Side-chain changes in a nanobody against protein-glutamate methylesterase

The target was a protein-glutamate methylesterase from Bacillaceae.

Target sequence: MLNDLPGNLNAPILIVQHMPAGFTKSLASRLNGLSSLSVKEAEDGDILKNGTAYIAPGGFHLTAARSGRDLVIHLDESPPRNGHRPSVDVMFESVGEIKEIRKIAVIMTGMGADGRNGLVAMKKSGEVKAIAESKESSIVFGMPRAVIESGLADEVQNIERIAESILKYV

Starting nanobody, numbered sequentially along its chain: QVQLVETGGGLVQPGGSLKLSCAASGSFSIFDIFGWYRQAPGKQRELVATMSRDDRIESEDSVKGRFTISRDNAKNTVYLQMNSLKPEDTAVYYCNAWVFRRLGGQYWGQGTQVTVSS

A model of the two together, with the target as the first chain:
């Protein structure tokens, strides 16, 4: 999926994976070597740049907010949400509060329902296009199922077609 | 499609030992992290121990000195040796592995029950 996006993508990407602390820097490094995008572990205060993907560090919630003309990452150690830190709901809720930008929410394979409530908040706050991974390509059809069954997905796609769907809305 | 299958669970008395095995249906070379998690009734699933591709090992404090993660690449198998078992170790134990090149590439076994009881 990420490897299929062009390095000149006209958007930044924020990524939450429910990964233990100590591994997200290695994940970012591996994906950076495989992708045309720049991929890094997010740092507090990062300014979002097109063509860069930011991976939430294990053990921290990742949020984004507008600061002047920029969108800025904040990291914090507030309590876990849905048993997770980082939590997709926390990230999605923060992005939902940012006005006058287009939003694409992608919910992929994962246990539980993290992301569903955050997507509700995003759709209440404005326009967002939601892409959910299909049952067929999911390793664990939990998080995408929660989104699909709640009627929140605009598209349901196998993993190999998700990049194409992202590009449609960028 | 890679599958992880745990074996070796069972009933054991306090102070006893068990060795859990997790066999992969495919090559171990695709995985970047191997791990064991456990889930007691009514509790959230918790990390027990991890091993990186470079053999860096991390263990939760509550099991340090008692549990050892290891692997046999030739058999595509990761192990959890559990010694000095206590009633609070009672849980379903899950094998877990990560493939970094695929976002969301976290694979789980179906779990094996470990019960520590008199």
């Amino acid at each position: 999926m990420l490897n299929d996006l062009p390095g000149n993508l006209n958007a930044p990407i924020l990524i939450v994976q429910h990964m233990p602390a100590g591994f997200t820097k290695s994940l970012a490094s591996r994906l950076n070597g495989l992708s045309s995008l720049s991929v890094k572990e997010a740092e507090d205060g990062d300014i979002l740049k097109n063509g860069t993907a930011y991976i939430a560090p294990g053990g921290f919630h990742l949020t984004a907010a507008r600061s002047g003309r920029d969108l800025v990452i904040h990291l914090d150690e507030s309590p876990p949400r849905n048993g997770h830190r980082p939590s997709v709901d926390v990230m999605f809720e923060s992005v939902g509060e940012i006005k006058e930008i287009r939003k694409i929410a992608v919910i992929m394979t994962g246990m539980g329902a993290d992301g569903r409530n955050g997507l509700v908040a995003m759709k209440k706050s404005g326009e967002v296009k939601a892409i959910a991974e299909s049952k067929e390509s999911s390793i664990v059809f939990g998080m995408p199922r929660a989104v699909i069954e709640s009627g929140l997905a605009d598209e349901v796609q196998n993993i190999e077609r998700i990049a194409e769907s992202i590009l449609k809305y960028v | 499609q890679v599958q992880l299958v745990e074996t070796g669970g069972g009933l054991v008395q306090p102070g006893g030992s068990l060795k859990l095995s997790c066999a992969a249906s495919g090559s171990f070379s695709i995985f970047d992290i191997f791990g064991w998690y456990r889930q007691a009734p009514g509790k959230q699933r918790e990390l027990v121990a991890t091993m990186s591709r470079d053999d860096r090992i991390e263990s939760e404090d509550s099991v340090k000195g008692r549990f050892t993660i290891s692997r046999d690449n030739a058999k595509n198998t990761v192990y959890l040796q559990m010694n000095s078992l206590k009633p609070e170790d009672t849980a379903v134990y899950y094998c877990n592995a990560w493939v970094f090149r695929r976002l969301g590439g976290q694979y789980w076994g179906q779990g094996t029950q470990v019960t520590v009881s008199s």

All effects on binding described here were estimated from computed structures, and none was tested by experiment.

The first variant made two changes in the binder, R101→W and Y107→M, and predicted affinity fell far below that of the starting design, our initial reference. In CDR3, R101 had only grazed target N3, L31 and L34, while Y107 had rested against target I139. The variant could not be placed reliably, so its new contacts were unknown.

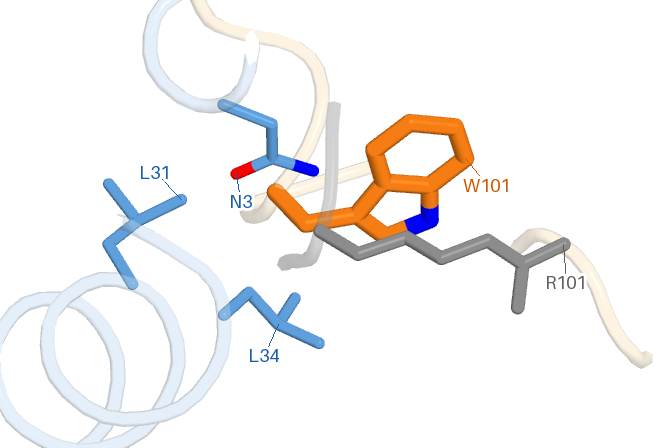
R101→W near target N3, L31 and L34, with the old side chain gray, the new one orange and target residues blue. Here and below, any dashes link polar atoms that lie close in one sampled model; the discussion ignores those that don't recur across predictions.

Next came L103→I in CDR3, which was expected to hurt. Leucine had touched target L2, I15 and L31, whereas isoleucine kept only the latter two. The salt bridge from binder D32 to target R30 also disappeared, and either loss may have mattered.

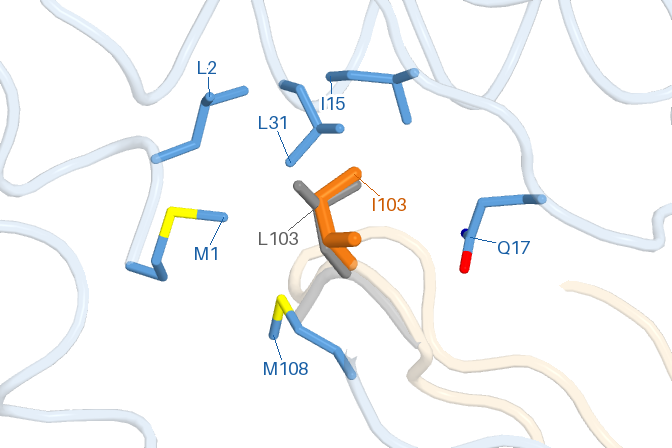
L103→I among target L2, I15 and L31.

With W98→S, R101→W and G104→Y, the nanobody was much less likely to bind, by the model. W98 had lain against target H18 and M19, and the G104 backbone had hydrogen-bonded to target Q17. No dependable complex emerged, perhaps because CDR3 lost bulk in one place and gained it in others.

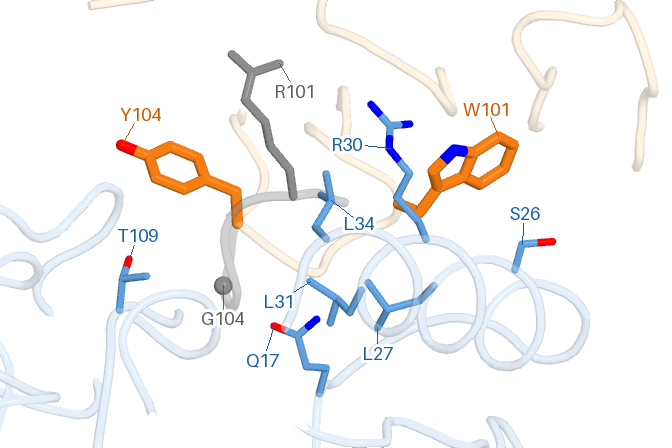
G104→Y and R101→W laid onto the reference pose, near target Q17, R30 and L31.

Pairing F100→I with R101→W sharply decreased predicted affinity. The F100 ring in CDR3 had spanned target M19, S26, L27 and R30, a reach that isoleucine would probably lack. The new placement was uncertain, though, and tryptophan could also have been responsible.

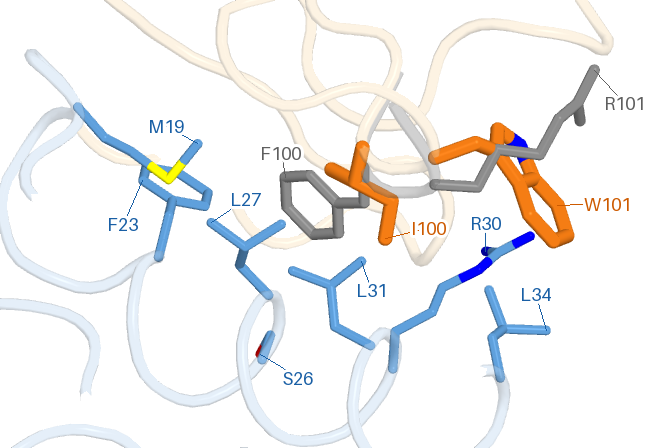
F100→I and R101→W beside target M19, S26, L27 and R30.

The combination D32→L, I33→V and Q106→Y was expected to hurt badly. In CDR1, D32 had paired with target R30 and I33 had touched target F23, while Q106 in CDR3 had brushed target I139. Leucine could not supply that salt bridge, but without a trustworthy structure the cause stayed open.

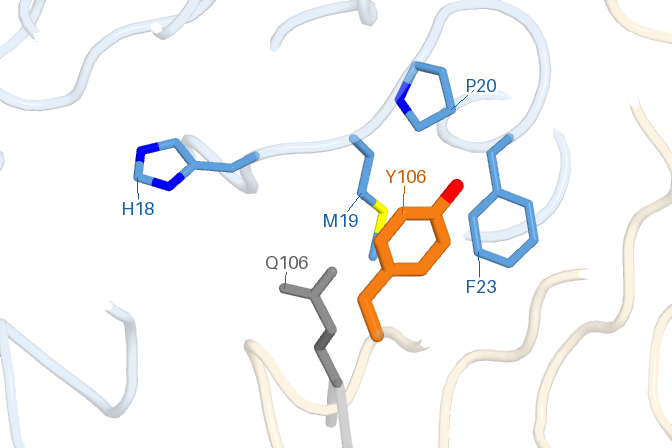
Q106→Y with target H18, M19, P20 and F23.

Predicted affinity also dropped steeply with D32→G, T50→S and Y107→N. The original residues had met target R30, F23 and I139, respectively. Shrinking all three may have removed support from every CDR at once, and no clear binding mode remained.

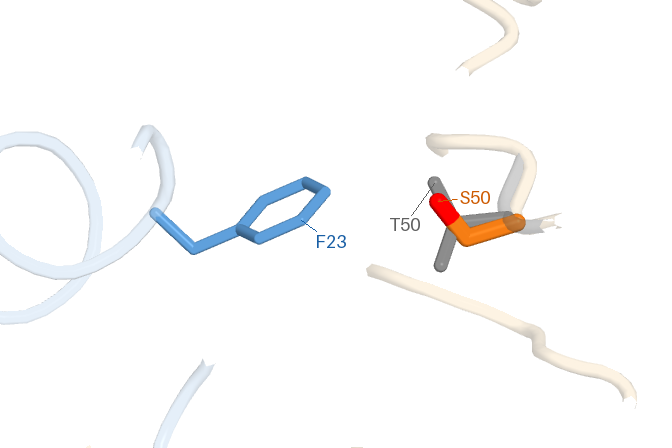
T50→S laid onto the reference pose, beside target F23.

A variant carrying W98→V, L103→V and Y107→H was far less likely to bind, by the model. These CDR3 positions had covered a largely nonpolar surface that included target M19, I15, L31 and I139. The smaller replacements plausibly covered too little of it, although their contacts could not be established.

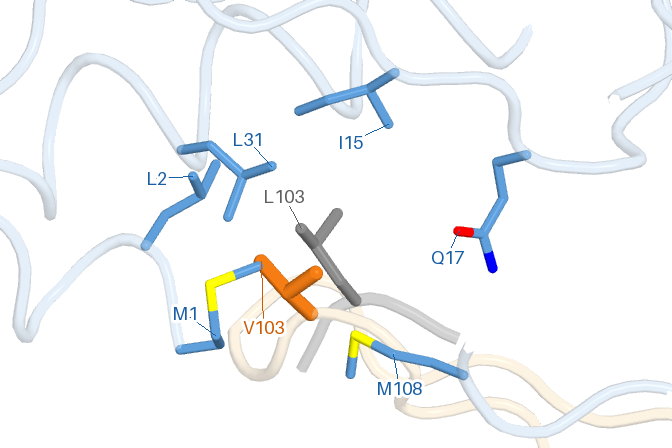
L103→V among target L2, I15 and L31.

The single change Y107→F greatly decreased predicted affinity. Tyrosine had leaned on target I139, and removing just its hydroxyl left the nanobody without a convincing pose. That contact did not explain the result, since phenylalanine kept the ring.

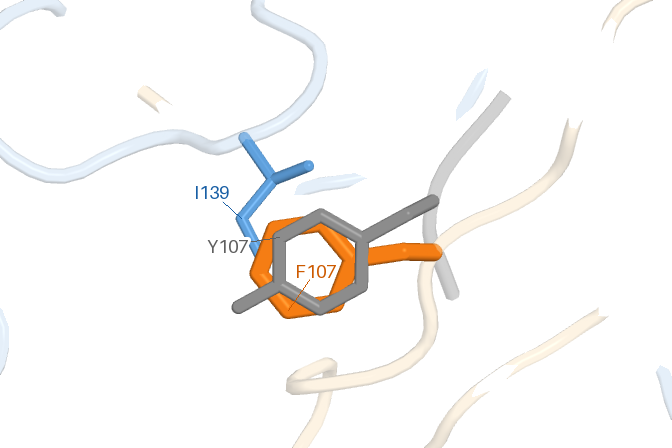
Y107→F beside target I139.

Together, I33→V, F100→A and L103→N were expected to hurt severely. Alanine removed the ring that had met target M19 and L27, and asparagine put a polar amide where leucine had met target I15 and L31. Lost hydrophobic packing was a reasonable explanation, though the new interface was unresolved.

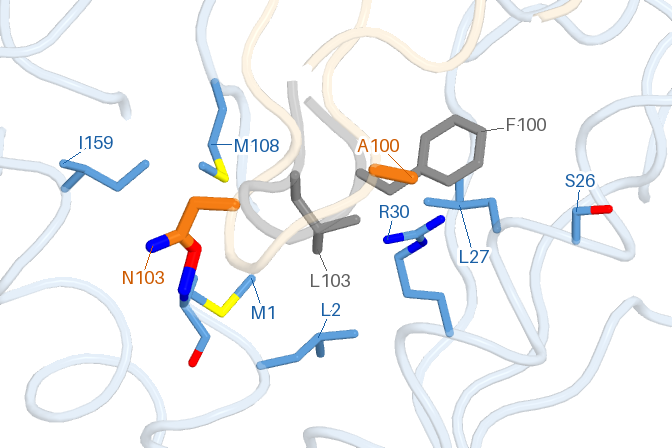
L103→N and F100→A near target L2, S26, L27 and R30.

With E58→A and W98→M, predicted affinity increased, and this variant became the reference. Position 58 in CDR2 had no consistent target contact before or after. Methionine kept the contact with target M19 and gave up target H18, while binder Q106 gained a hydrogen bond to that histidine's backbone and binder F100 reached target F23. A flexible side chain may have let CDR3 settle differently, but neither change was tried alone.

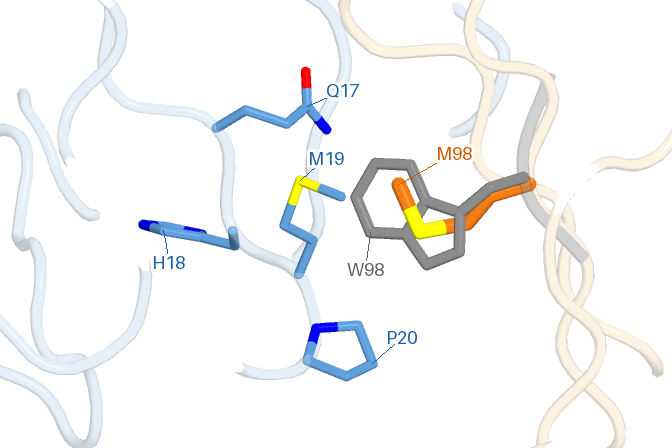
W98→M beside target Q17, H18, M19 and P20.

Adding I33→L and G104→D made binding much less likely, by the model. I33 had touched target F23, and the G104 backbone had bonded to target Q17. No reliable arrangement was found, possibly because aspartate brought charge and bulk to a close backbone contact.

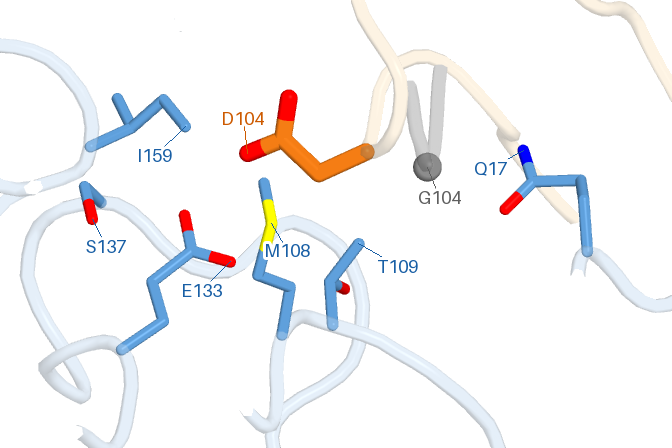
G104→D near target Q17, T109 and E133.

The pair L103→R and G105→D brought a large decrease in predicted affinity. L103 had sat among target L2, I15 and L31, while G105 had only skimmed target I139. The new geometry was uncertain, but a charge in that nonpolar patch, or a less flexible loop, could have been costly.

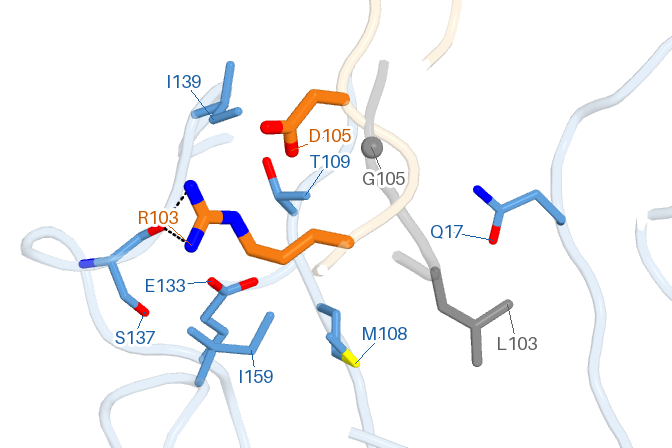
L103→R and G105→D near target Q17, M108, E133 and I139.

On its own, I33→L was expected to help, and it joined E58→A and W98→M in the reference. Leucine kept target F23 and also reached target P20, suggesting that its shape suited these nonpolar rings. Binder R56 gained a hydrogen bond to the backbone of target G22, binder A58 met target F23, and binder M98 met target Q17, although binder F100 left target F23. This result pointed to G104→D as the liability in the earlier pairing.

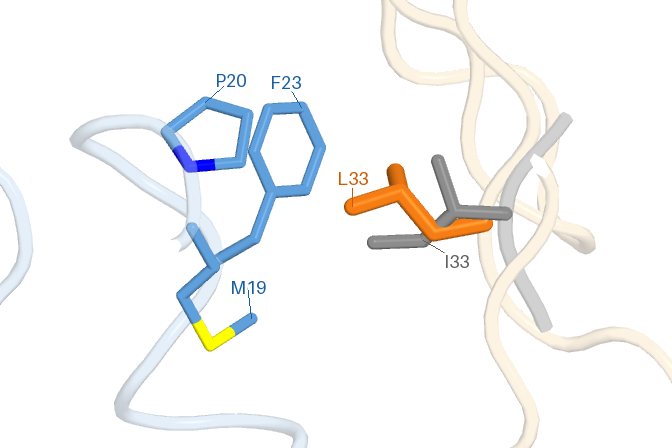
I33→L beside target M19, P20 and F23.

Combining R56→I, M98→Y and L103→I left the nanobody far less likely to bind, by the model. R56 in CDR2 had hydrogen-bonded to target G22 and S26 and lain against target F23. An isoleucine side chain could not make those bonds, and tyrosine may have fitted poorly beside target Q17 and M19. There was no credible pose in which to check either idea.

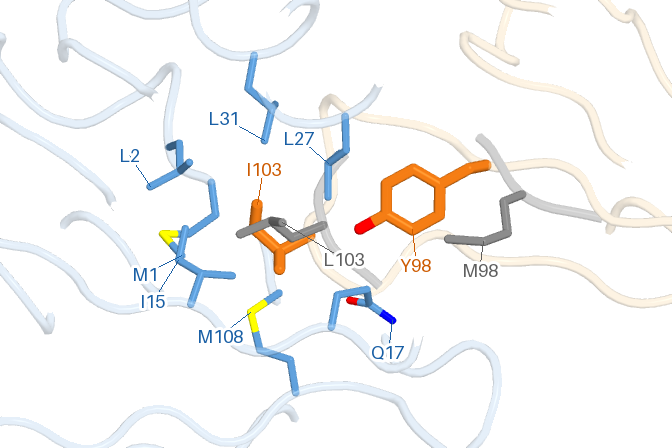
L103→I and M98→Y with target I15, Q17, L27 and L31.

With D32→N, A58→V and G104→Y, predicted affinity decreased steeply. Asparagine removed the charge facing target R30, valine added bulk at target F23, and tyrosine may have crowded the backbone bond to target Q17. Where this variant would sit remained unclear.

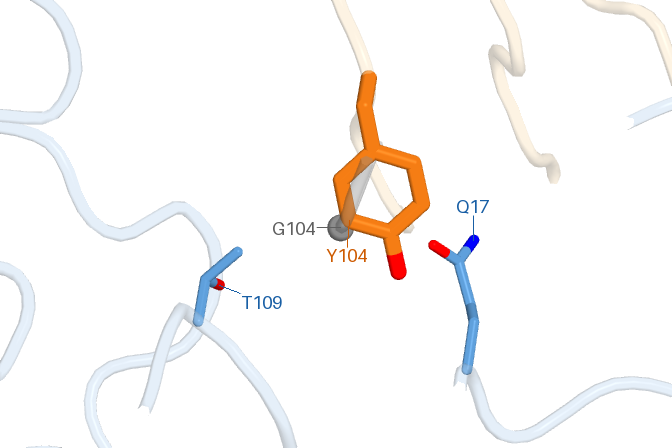
G104→Y laid onto the reference pose, near target Q17 and T109.

The changes F28→I, F34→M and L103→I made the nanobody more likely to bind, by the model, and all three were kept. Neither CDR1 position, 28 or 34, touched the target consistently before or after. I103 retained target I15 and L31 but lost target L2. Binder D32 lost its salt bridge, and binder L33 and T50 lost target P20, so the contacts did not explain the gain. Because L103→I alone had been unfavorable in the starting design, the accompanying or earlier changes may have offset it or altered its fit.

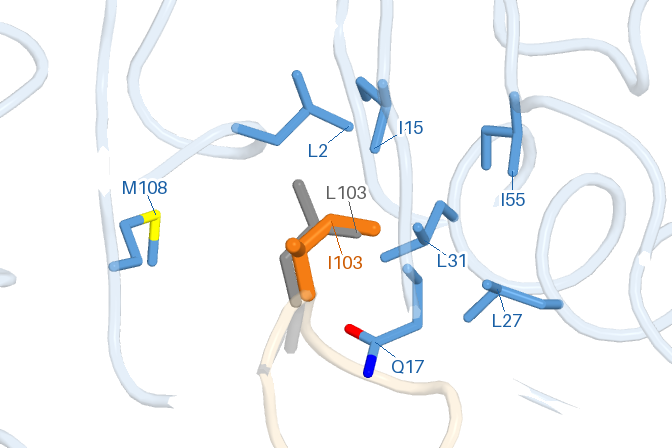
L103→I among target L2, I15, L27 and L31.

That variant was the best overall, with predicted affinity far above the start and a confidently modeled interface. It carried F28→I, I33→L, F34→M, E58→A, W98→M and L103→I.

Final sequence: QVQLVETGGGLVQPGGSLKLSCAASGSISIFDLMGWYRQAPGKQRELVATMSRDDRIASEDSVKGRFTISRDNAKNTVYLQMNSLKPEDTAVYYCNAMVFRRIGGQYWGQGTQVTVSS

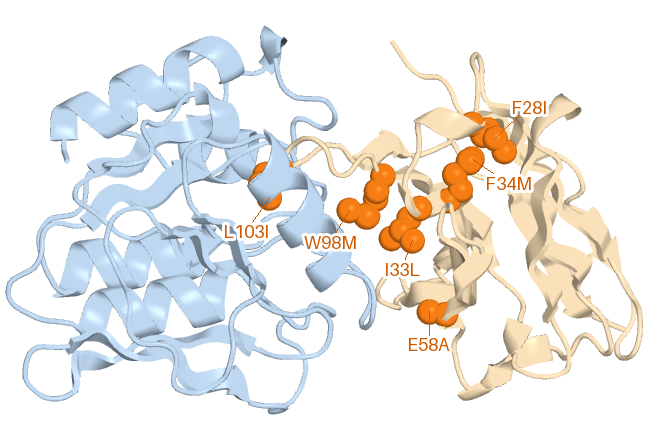
The final complex, with the target pale blue, the binder pale orange and side chains that differ from the start as orange spheres.

So what did this target want from a binder? The predictions favored nonpolar side chains in CDR3: methionine at 98 against target Q17 and M19, phenylalanine at 100 across target M19 and the neighboring helix, leucine or, depending on context, isoleucine at 103 against target I15 and L31, and tyrosine at 107 on target I139. Around target F23, they favored leucine at binder position 33, alongside binder T50, S52, R56 and A58. Binder R56, G104 and Q106 supplied hydrogen bonds, and framework residues Q44, R45, L47 and W108 extended the contact surface. The salt bridge to target R30 was not needed in the best model.

The clearest things to avoid, by these predictions, were phenylalanine at binder position 107 and aspartate at 104. Tyrosine at 104, tryptophan at 101, smaller side chains at 100 and polar or charged ones at 103 also looked unfavorable, though each was seen only alongside other changes.